The binder, a nanobody, covers a surface of alpha-ketoglutarate-dependent taurine dioxygenase from Deinococci that spans helices, a glycine-containing loop and the edge of a tryptophan-bearing strand.

Target sequence: MSAPNALFDLAVNRAAGVLRGLRPTDRAAALREWHARTRFARRVPLEAVVACLEGRPEGGEWHWSGGPQGAWLPGRAPFP

Starting nanobody: EVQLQASGGGLVQAGGSLRLSCAASGSSARINAMAWYRQSPGKERELVAKSAILGTTYADSVKGRFTISNDAAKNTVDLQMNSLKPEDTAVYYCNAFLSRVSPNSIRLFSVWGQGTQVTVSS

Computed backbone of the complex, before any changes:
């Protein structure tokens, strides 16, 4: 598992922890607040985290910006 | 690649119970959610139950009677079907929602298992 993928998985797993025990109506706000306040999580788009947590079927794609200080960005890499 | 194997279908009398099981096998994909759909002749495939971290969803027609559960350690999802009715007769399909992992890319996709017949006689 690459370091970028480990960061992605960590963000999804920590977000899942934030949601435990919350009513469905509280979850969107809690995720937004957690994402805004958590430095490492801001390196992963909130939409990517939500897509995984809701089990979105298709269409989502993200790529790493590069380097050890990078971030996950939406879409395919602009240049392979 | 990820493959899904569904089992547990069969013939049962109204009021009875069945437990469907779906096992995922394969490599390199994160399983984000698993679900059961069903399809009766002449009808569109409909969601029966979906288990995702954000929440569990049931079709209104099965609430209180069916329970979806998963075992992340075994990559399985089960559908416990109680108080079965003739209207539950259908082919049941399991479905997995996945992210394909590569060093610098994540892509969402889904896979379907083969159907398993459930027949509820009155």
């Amino acid at each position: 598992m690459s370091a970028p993928n480990a960061l992605f998985d960590l963000a999804v797993n920590r977000a899942a922890g934030v949601l435990r025990g919350l009513r469905p109506t509280d979850r969107a706000a809690a995720l937004r607040e957690w994402h805004a306040r958590t430095r490492f999580a801001r390196r992963v788009p909130l939409e990517a985290v939500v897509a995984c947590l809701e089990g979105r079927p298709e269409g989502g794609e993200w790529h790493w910006s590069g380097g050890p200080q990078g971030a996950w960005l939406p879409g395919r890499a602009p240049f392979p | 690649e990820v493959q899904l194997q569904a089992s547990g279908g069969g013939l049962v009398q109204a009021g009875g119970s069945l437990r469907l099981s779906c096992a995922a096998s394969g490599s390199s994909a994160r399983i984000n959610a698993m679900a059961w759909y069903r399809q009766s002749p002449g009808k569109e495939r409909e969601l029966v139950a979906k288990s995702a971290i954000l929440g569990t969803t049931y079709a209104d027609s099965v609430k209180g009677r069916f329970t979806i559960s998963n075992d992340a350690a075994k990559n399985t999802v089960d559908l416990q079907m109680n108080s079965l009715k003739p209207e539950d007769t259908a082919v049941y399909y399991c479905n997995a929602f996945l992210s394909r992992v590569s060093p610098n890319s994540i892509r969402l996709f889904s896979v379907w298992g083969q159907g398993t017949q459930v027949t509820v006689s009155s």

All structures are computed, and every binding verdict rests on a prediction, not a measurement. Numbering is sequential along each chain and follows no antibody scheme. Each trial makes replacements in the template, the best nanobody so far.

In the first trial, serine 110 to glutamate is predicted to match the template. Either CDR3 residue only grazes target Pro57, so the added charge seems to find no partner. The template stays.

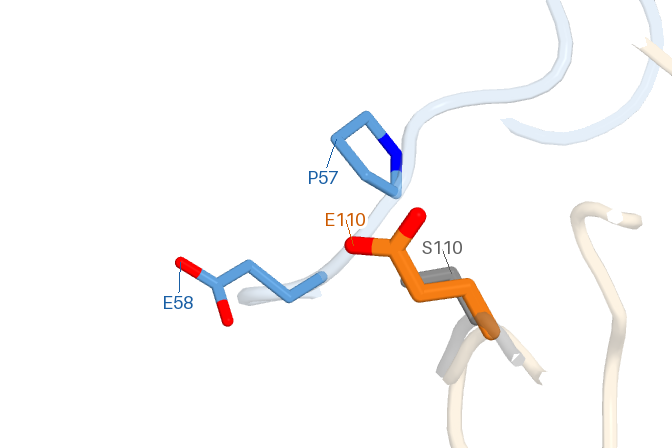
Serine 110 to glutamate near target Pro57 and Glu58, with the old side chain gray, the new orange and the target blue. The close-ups each come from a single predicted structure, whose polar contacts are dashed; the text counts only contacts that most of the models share.

Alanine 52 to isoleucine, serines 102 and 105 to tyrosine, and isoleucine 106 to leucine are together expected to weaken binding. Tyr105 gains a hydrogen bond to target Glu61, but position 102 loses its bond to target Asn5. CDR2 also loses backbone bonds to target Leu53 and Arg27, and the changes together may outweigh the gain.

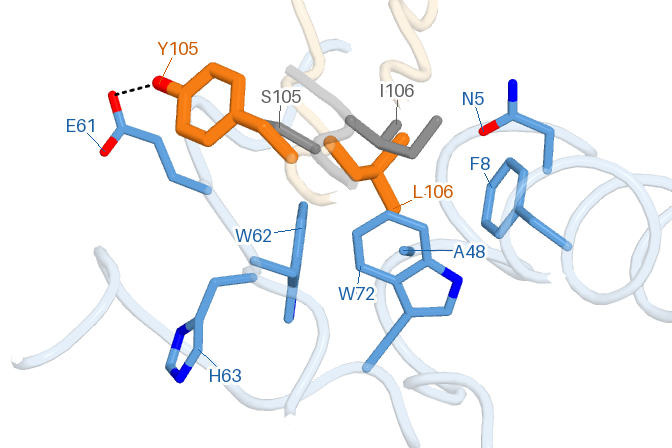
Isoleucine 106 to leucine and serine 105 to tyrosine near target Phe8, Glu61 and Trp62.

The variant with alanine 52 to valine, serine 102 to leucine, arginine 107 to lysine and phenylalanine 109 to leucine has modelled binding on par with the template. The same CDR2 bonds disappear, perhaps offset by Lys107 resting against target Glu61 and binder Leu54 against target Ala16. These replacements are not kept.

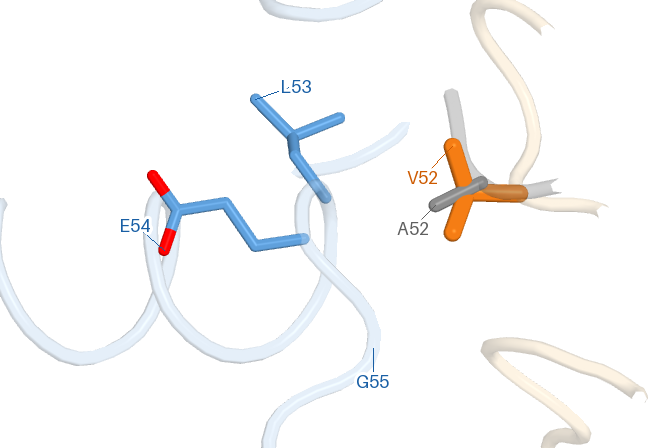
Alanine 52 to valine near target Leu53, Glu54 and Gly55.

Combining lysine 50 to serine, leucine 54 to tyrosine, serine 105 to arginine and leucine 108 to glutamate lowers predicted affinity sharply. The variant cannot be placed reliably, so its contacts offer no explanation. Putting a charge where Leu108 met target Trp62 is one plausible cost.

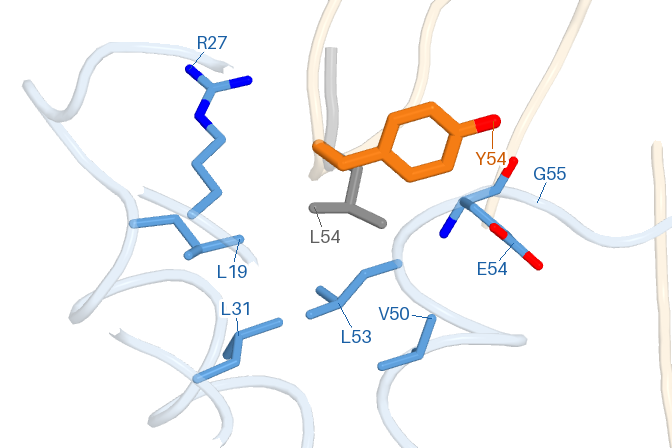
Leucine 54 to tyrosine, overlaid on the template pose, near target Arg27 and Leu53.

With isoleucine 106 to leucine alone, computed binding is worse. Both isomers contact target Phe8, Trp62 and Trp72, but binder Ser102 loses its backbone bond to target Asn5. Isoleucine branches at the beta carbon, a shape that favors extended backbones and may steady CDR3 along the target strand.

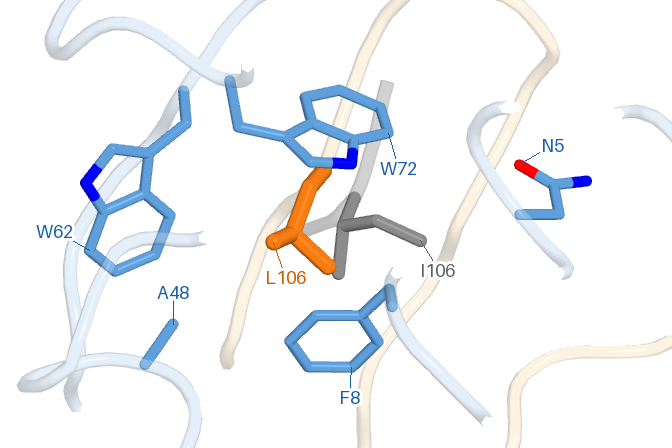
Isoleucine 106 to leucine near target Phe8, Trp62 and Trp72.

If asparagine 32 to valine, serine 105 to arginine, arginine 107 to threonine and leucine 108 to phenylalanine go ahead, the template remains much the better predicted binder. Arg105 pairs with target Glu61 but approaches the like charge of target Arg76. Bulky Phe108 shifts toward target Phe8, Ala51 and Cys52, while binder Arg30 loses target Val12 and Asn13. No single cause is isolated.

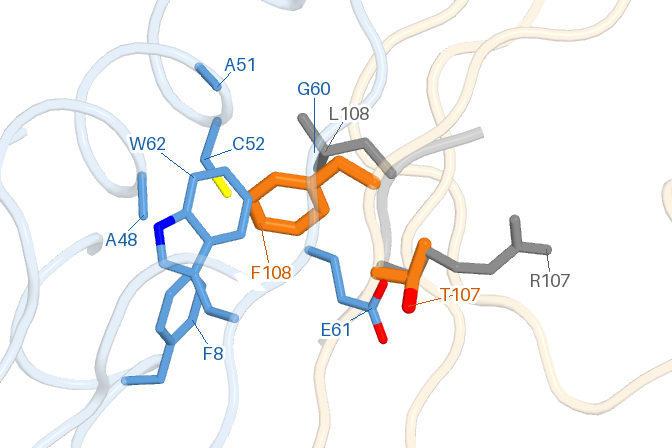
Leucine 108 to phenylalanine and arginine 107 to threonine near target Cys52, Glu61 and Trp62.

Arginine 30 to tyrosine, leucine 54 to serine, isoleucine 106 to leucine and serine 110 to arginine are expected to weaken binding. The nanobody adopts a different pose: the CDR1 salt bridge to target Asp9 is gone, and residue 106 leaves the aromatic cluster for target Val12, Asn13 and Ala16.

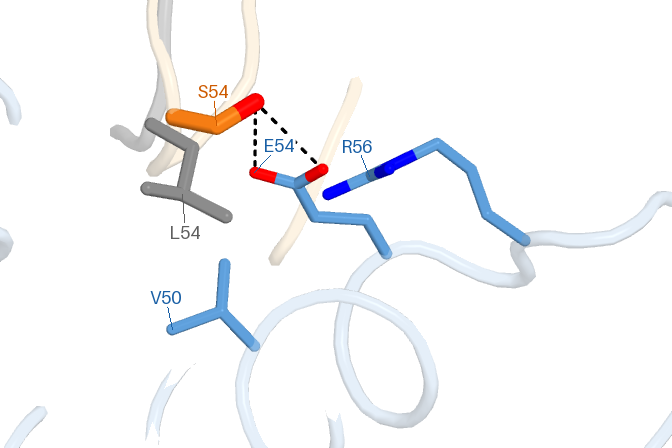
Leucine 54 to serine near target Glu54 and Arg56, with the template overlaid on the variant pose.

The variant with lysine 50 to tyrosine, alanine 52 to valine, proline 103 to alanine and phenylalanine 109 to alanine has far weaker modelled binding than the template. Lys50 bonds to the backbone of target Glu54 and Gly55, whereas Tyr50 reaches only the first. Positions 103 and 109 lose backbone bonds to target Ser2 and Pro57, and CDR2 loses those to target Leu53 and Arg27. The interface seems to loosen in several places at once.

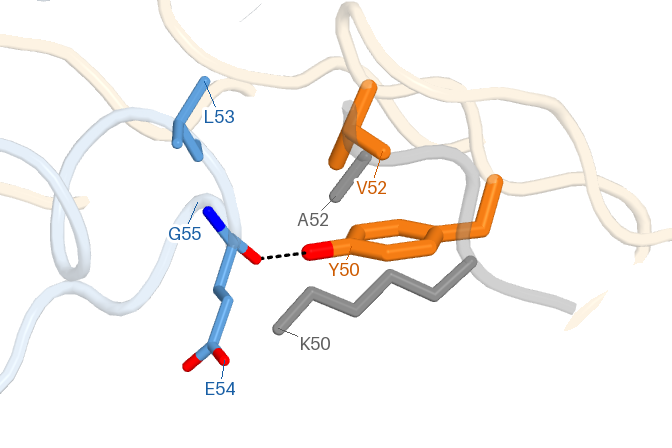
Lysine 50 to tyrosine and alanine 52 to valine near target Leu53, Glu54 and Gly55.

Combining glycine 55 to alanine, valine 101 to tyrosine, isoleucine 106 to valine and leucine 108 to methionine raises predicted affinity, and this variant becomes the template. Where Val101 met only target Asn5, Tyr101 also reaches target Met1, Phe8 and Asp9, hydrogen bonding to the last. Val106 and Met108 preserve backbone pairing with the strand, and Ala55 merely brushes target Arg27. The tyrosine is a plausible contributor, but the credit belongs to the set.

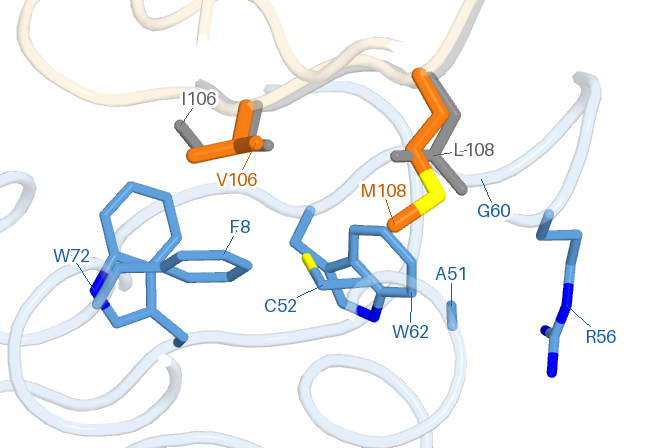
Leucine 108 to methionine and isoleucine 106 to valine near target Phe8, Cys52, Trp62 and Trp72.

With alanine 52 to glycine, computed binding is worse. The methyl group that rested on target Glu54 is gone, and neighboring binder Ile53 loses its backbone bonds to target Arg27 and Leu53. Glycine may leave CDR2 too flexible.

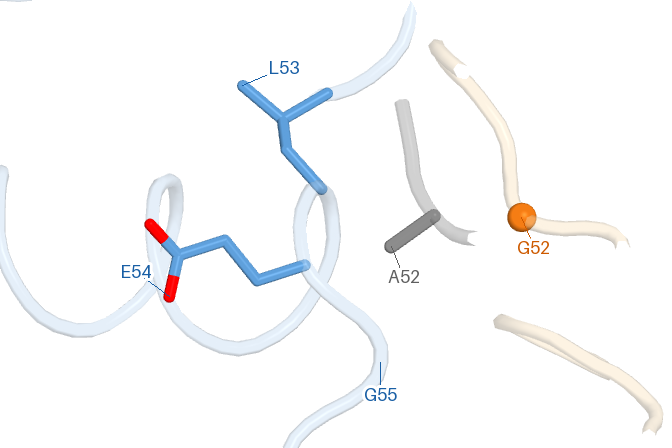
Alanine 52 to glycine near target Leu53, Glu54 and Gly55.

If arginine 30 to valine, alanine 33 to threonine, lysine 50 to arginine and asparagine 104 to histidine are made, the template is predicted to bind far better. Val30 gives up the salt bridge to target Asp9 and the hydrogen bond to target Asn13, and Arg50 does not reproduce the lysine's bonds. New packing by Thr33 on target Glu54 and His104 on target Pro4 apparently cannot compensate.

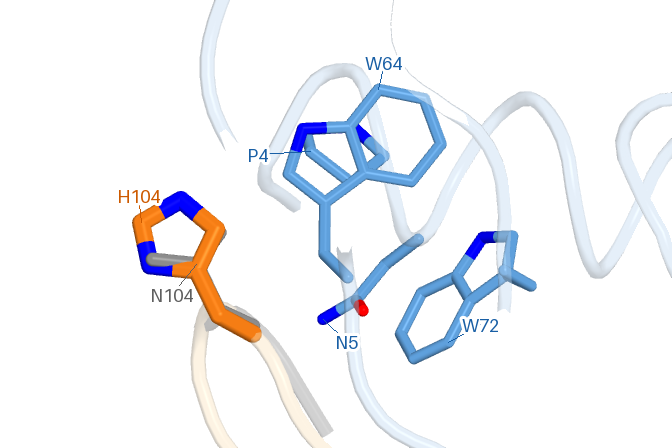
Asparagine 104 to histidine near target Pro4 and Trp64.

Alanine 33 to asparagine, serine 102 to proline, serine 105 to glycine and serine 110 to arginine are expected to weaken binding greatly. Asn33 and Gly105 gain hydrogen bonds to target Glu54 and Asn5, respectively, but binder Lys50 lets go of target Gly55 and binder Leu54 loses its bond to target Leu53. This exchange does not clearly explain so large a drop.

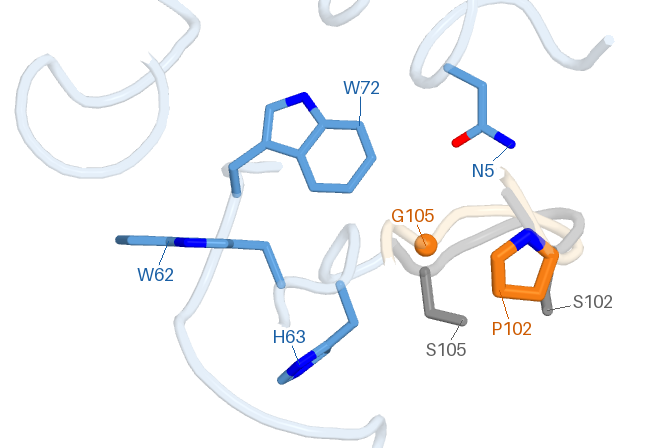
Serine 105 to glycine and serine 102 to proline near target Asn5, His63 and Trp72.

The lysine 50 to histidine variant has weaker modelled binding than the template. Lysine's long, flexible side chain donates hydrogen bonds to the backbone of target Glu54 and Gly55, where a helix ends and favors a positive charge. Histidine only skims both residues, probably lacking the reach and geometry.

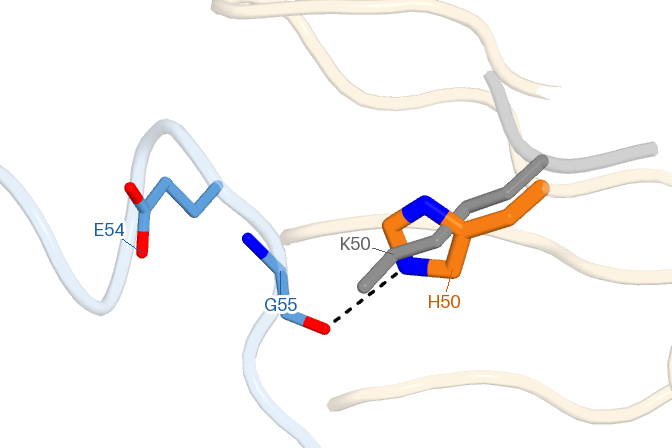
Lysine 50 to histidine near target Glu54 and Gly55.

Together, arginine 30 to isoleucine, alanine 52 to serine, serine 105 to arginine and methionine 108 to proline lower predicted affinity sharply. Proline has no amide hydrogen to donate, and position 108 loses both its backbone bond to target Gly60 and its packing against target Trp62. The salt bridge to target Asp9 also goes, and the one Arg105 forms with target Glu61 seems a poor trade.

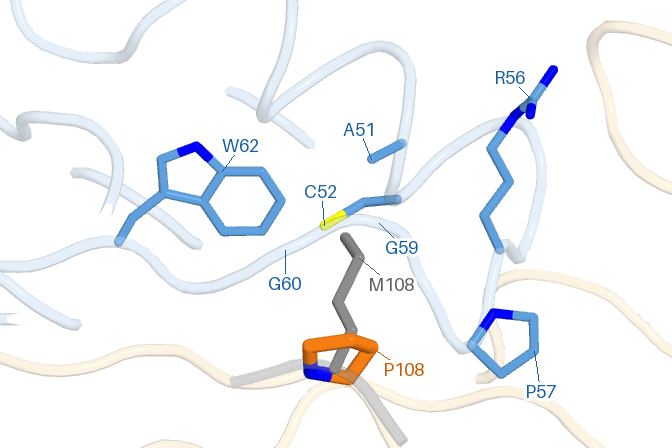
Methionine 108 to proline near target Pro57, Gly60 and Trp62.

With methionine 108 to valine, computed binding is better, and the variant becomes the template. Valine keeps the bond to target Gly60 and the contact with target Trp62, while exchanging target Ala51 and Cys52 for Arg56 and Glu58 in the target loop. Binder Ile53 and Ser110 gain packing against target Leu19 and Pro57, respectively. Beta branching may again suit this extended stretch of CDR3.

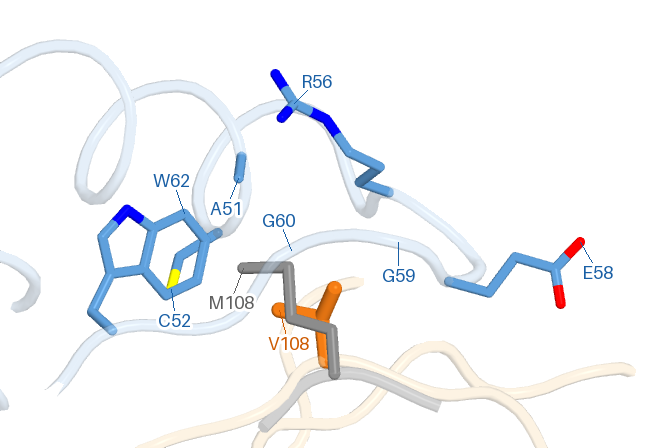
Methionine 108 to valine near target Arg56, Glu58, Gly60 and Trp62.

If leucine 54 to lysine, phenylalanine 97 to glutamate, serine 105 to aspartate and phenylalanine 109 to tyrosine go ahead, the template is by far the better predicted binder. No dependable arrangement of the complex emerges, so the cause is uncertain. Charges may be unwelcome where Leu54 covered target Leu53 and Phe97 covered target Gly55 and Pro57.

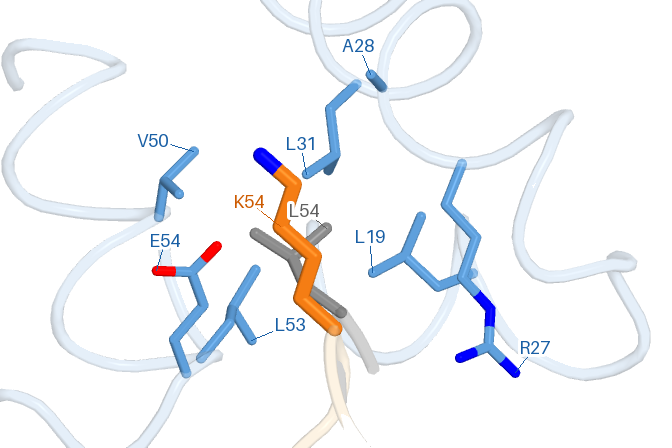
Leucine 54 to lysine near target Arg27, Leu53 and Glu54.

Valine 106 to leucine is expected to weaken binding greatly. Leucine retains target Phe8 and Trp72, keeps the backbone bond to target Trp62 and even adds packing against that residue, though binder Ile53 loses target Leu19. The contacts explain little, but the result fits a preference for beta branching here.

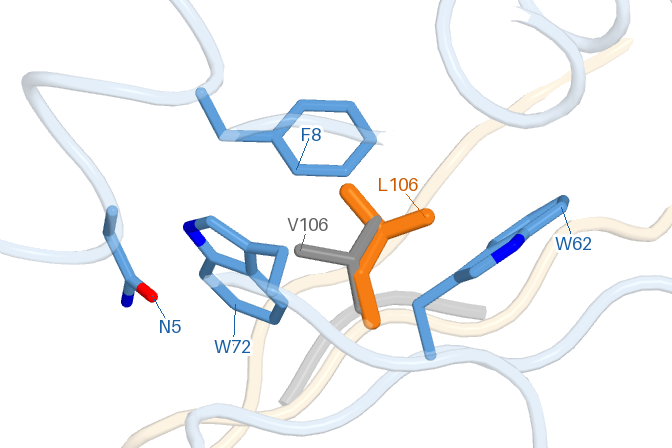
Valine 106 to leucine near target Phe8, Trp62 and Trp72.

The leucine 54 to histidine variant has far weaker modelled binding than the template. Histidine leaves target Glu54 for target Ala16 and Leu19 and loses the backbone bond to target Leu53. Binder Lys50 also releases target Gly55, and binder Arg30 target Val12. A polar ring may sit poorly in this largely nonpolar patch.

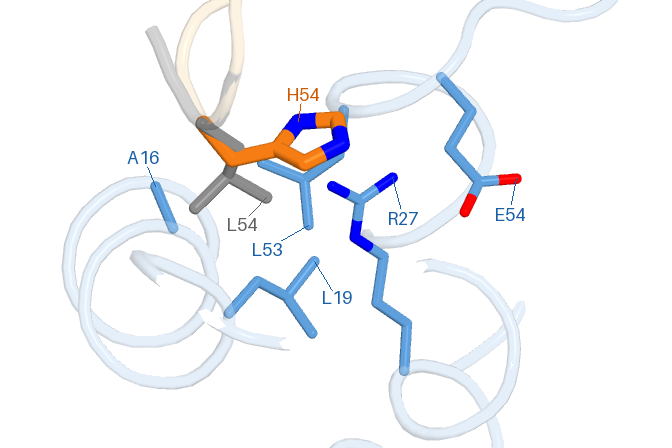
Leucine 54 to histidine near target Ala16, Leu19, Arg27 and Leu53, with the template overlaid on the variant pose.

The best design overall carries glycine 55 to alanine, valine 101 to tyrosine, isoleucine 106 to valine and leucine 108 to valine. It is predicted to bind far better than the starting nanobody, with a confidently modelled interface.

Final nanobody: EVQLQASGGGLVQAGGSLRLSCAASGSSARINAMAWYRQSPGKERELVAKSAILATTYADSVKGRFTISNDAAKNTVDLQMNSLKPEDTAVYYCNAFLSRYSPNSVRVFSVWGQGTQVTVSS

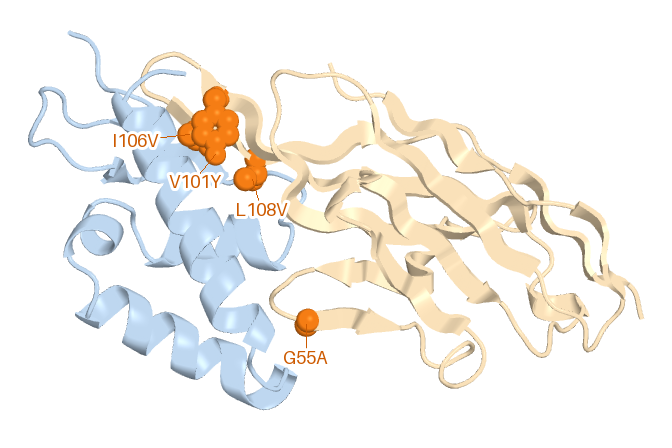
The final complex, with the target pale blue, the binder pale orange and the side chains that differ from the start as orange spheres.

The predictions favor a CDR3 that runs along the target strand, with binder positions 104, 106 and 108 pairing with the backbone of target Trp64, Trp62 and Gly60. Nonpolar, beta-branched side chains suit 106 and 108. Tyrosine at 101 covers target Asn5, Phe8 and Asp9, although its benefit is not isolated. Across the helices, the favored binder keeps Arg30 for target Asp9, Lys50 for the backbone of target Glu54 and Gly55, a small alanine at 52, and aliphatic Ile53 and Leu54 against target Leu53.

The replacements to avoid, each predicted to weaken binding alone, are leucine at 106, glycine at 52 and histidine at 50 or 54. Removing Arg30, or placing proline, glutamate or phenylalanine at 108, also looks unfavorable, though that evidence comes only from combined replacements.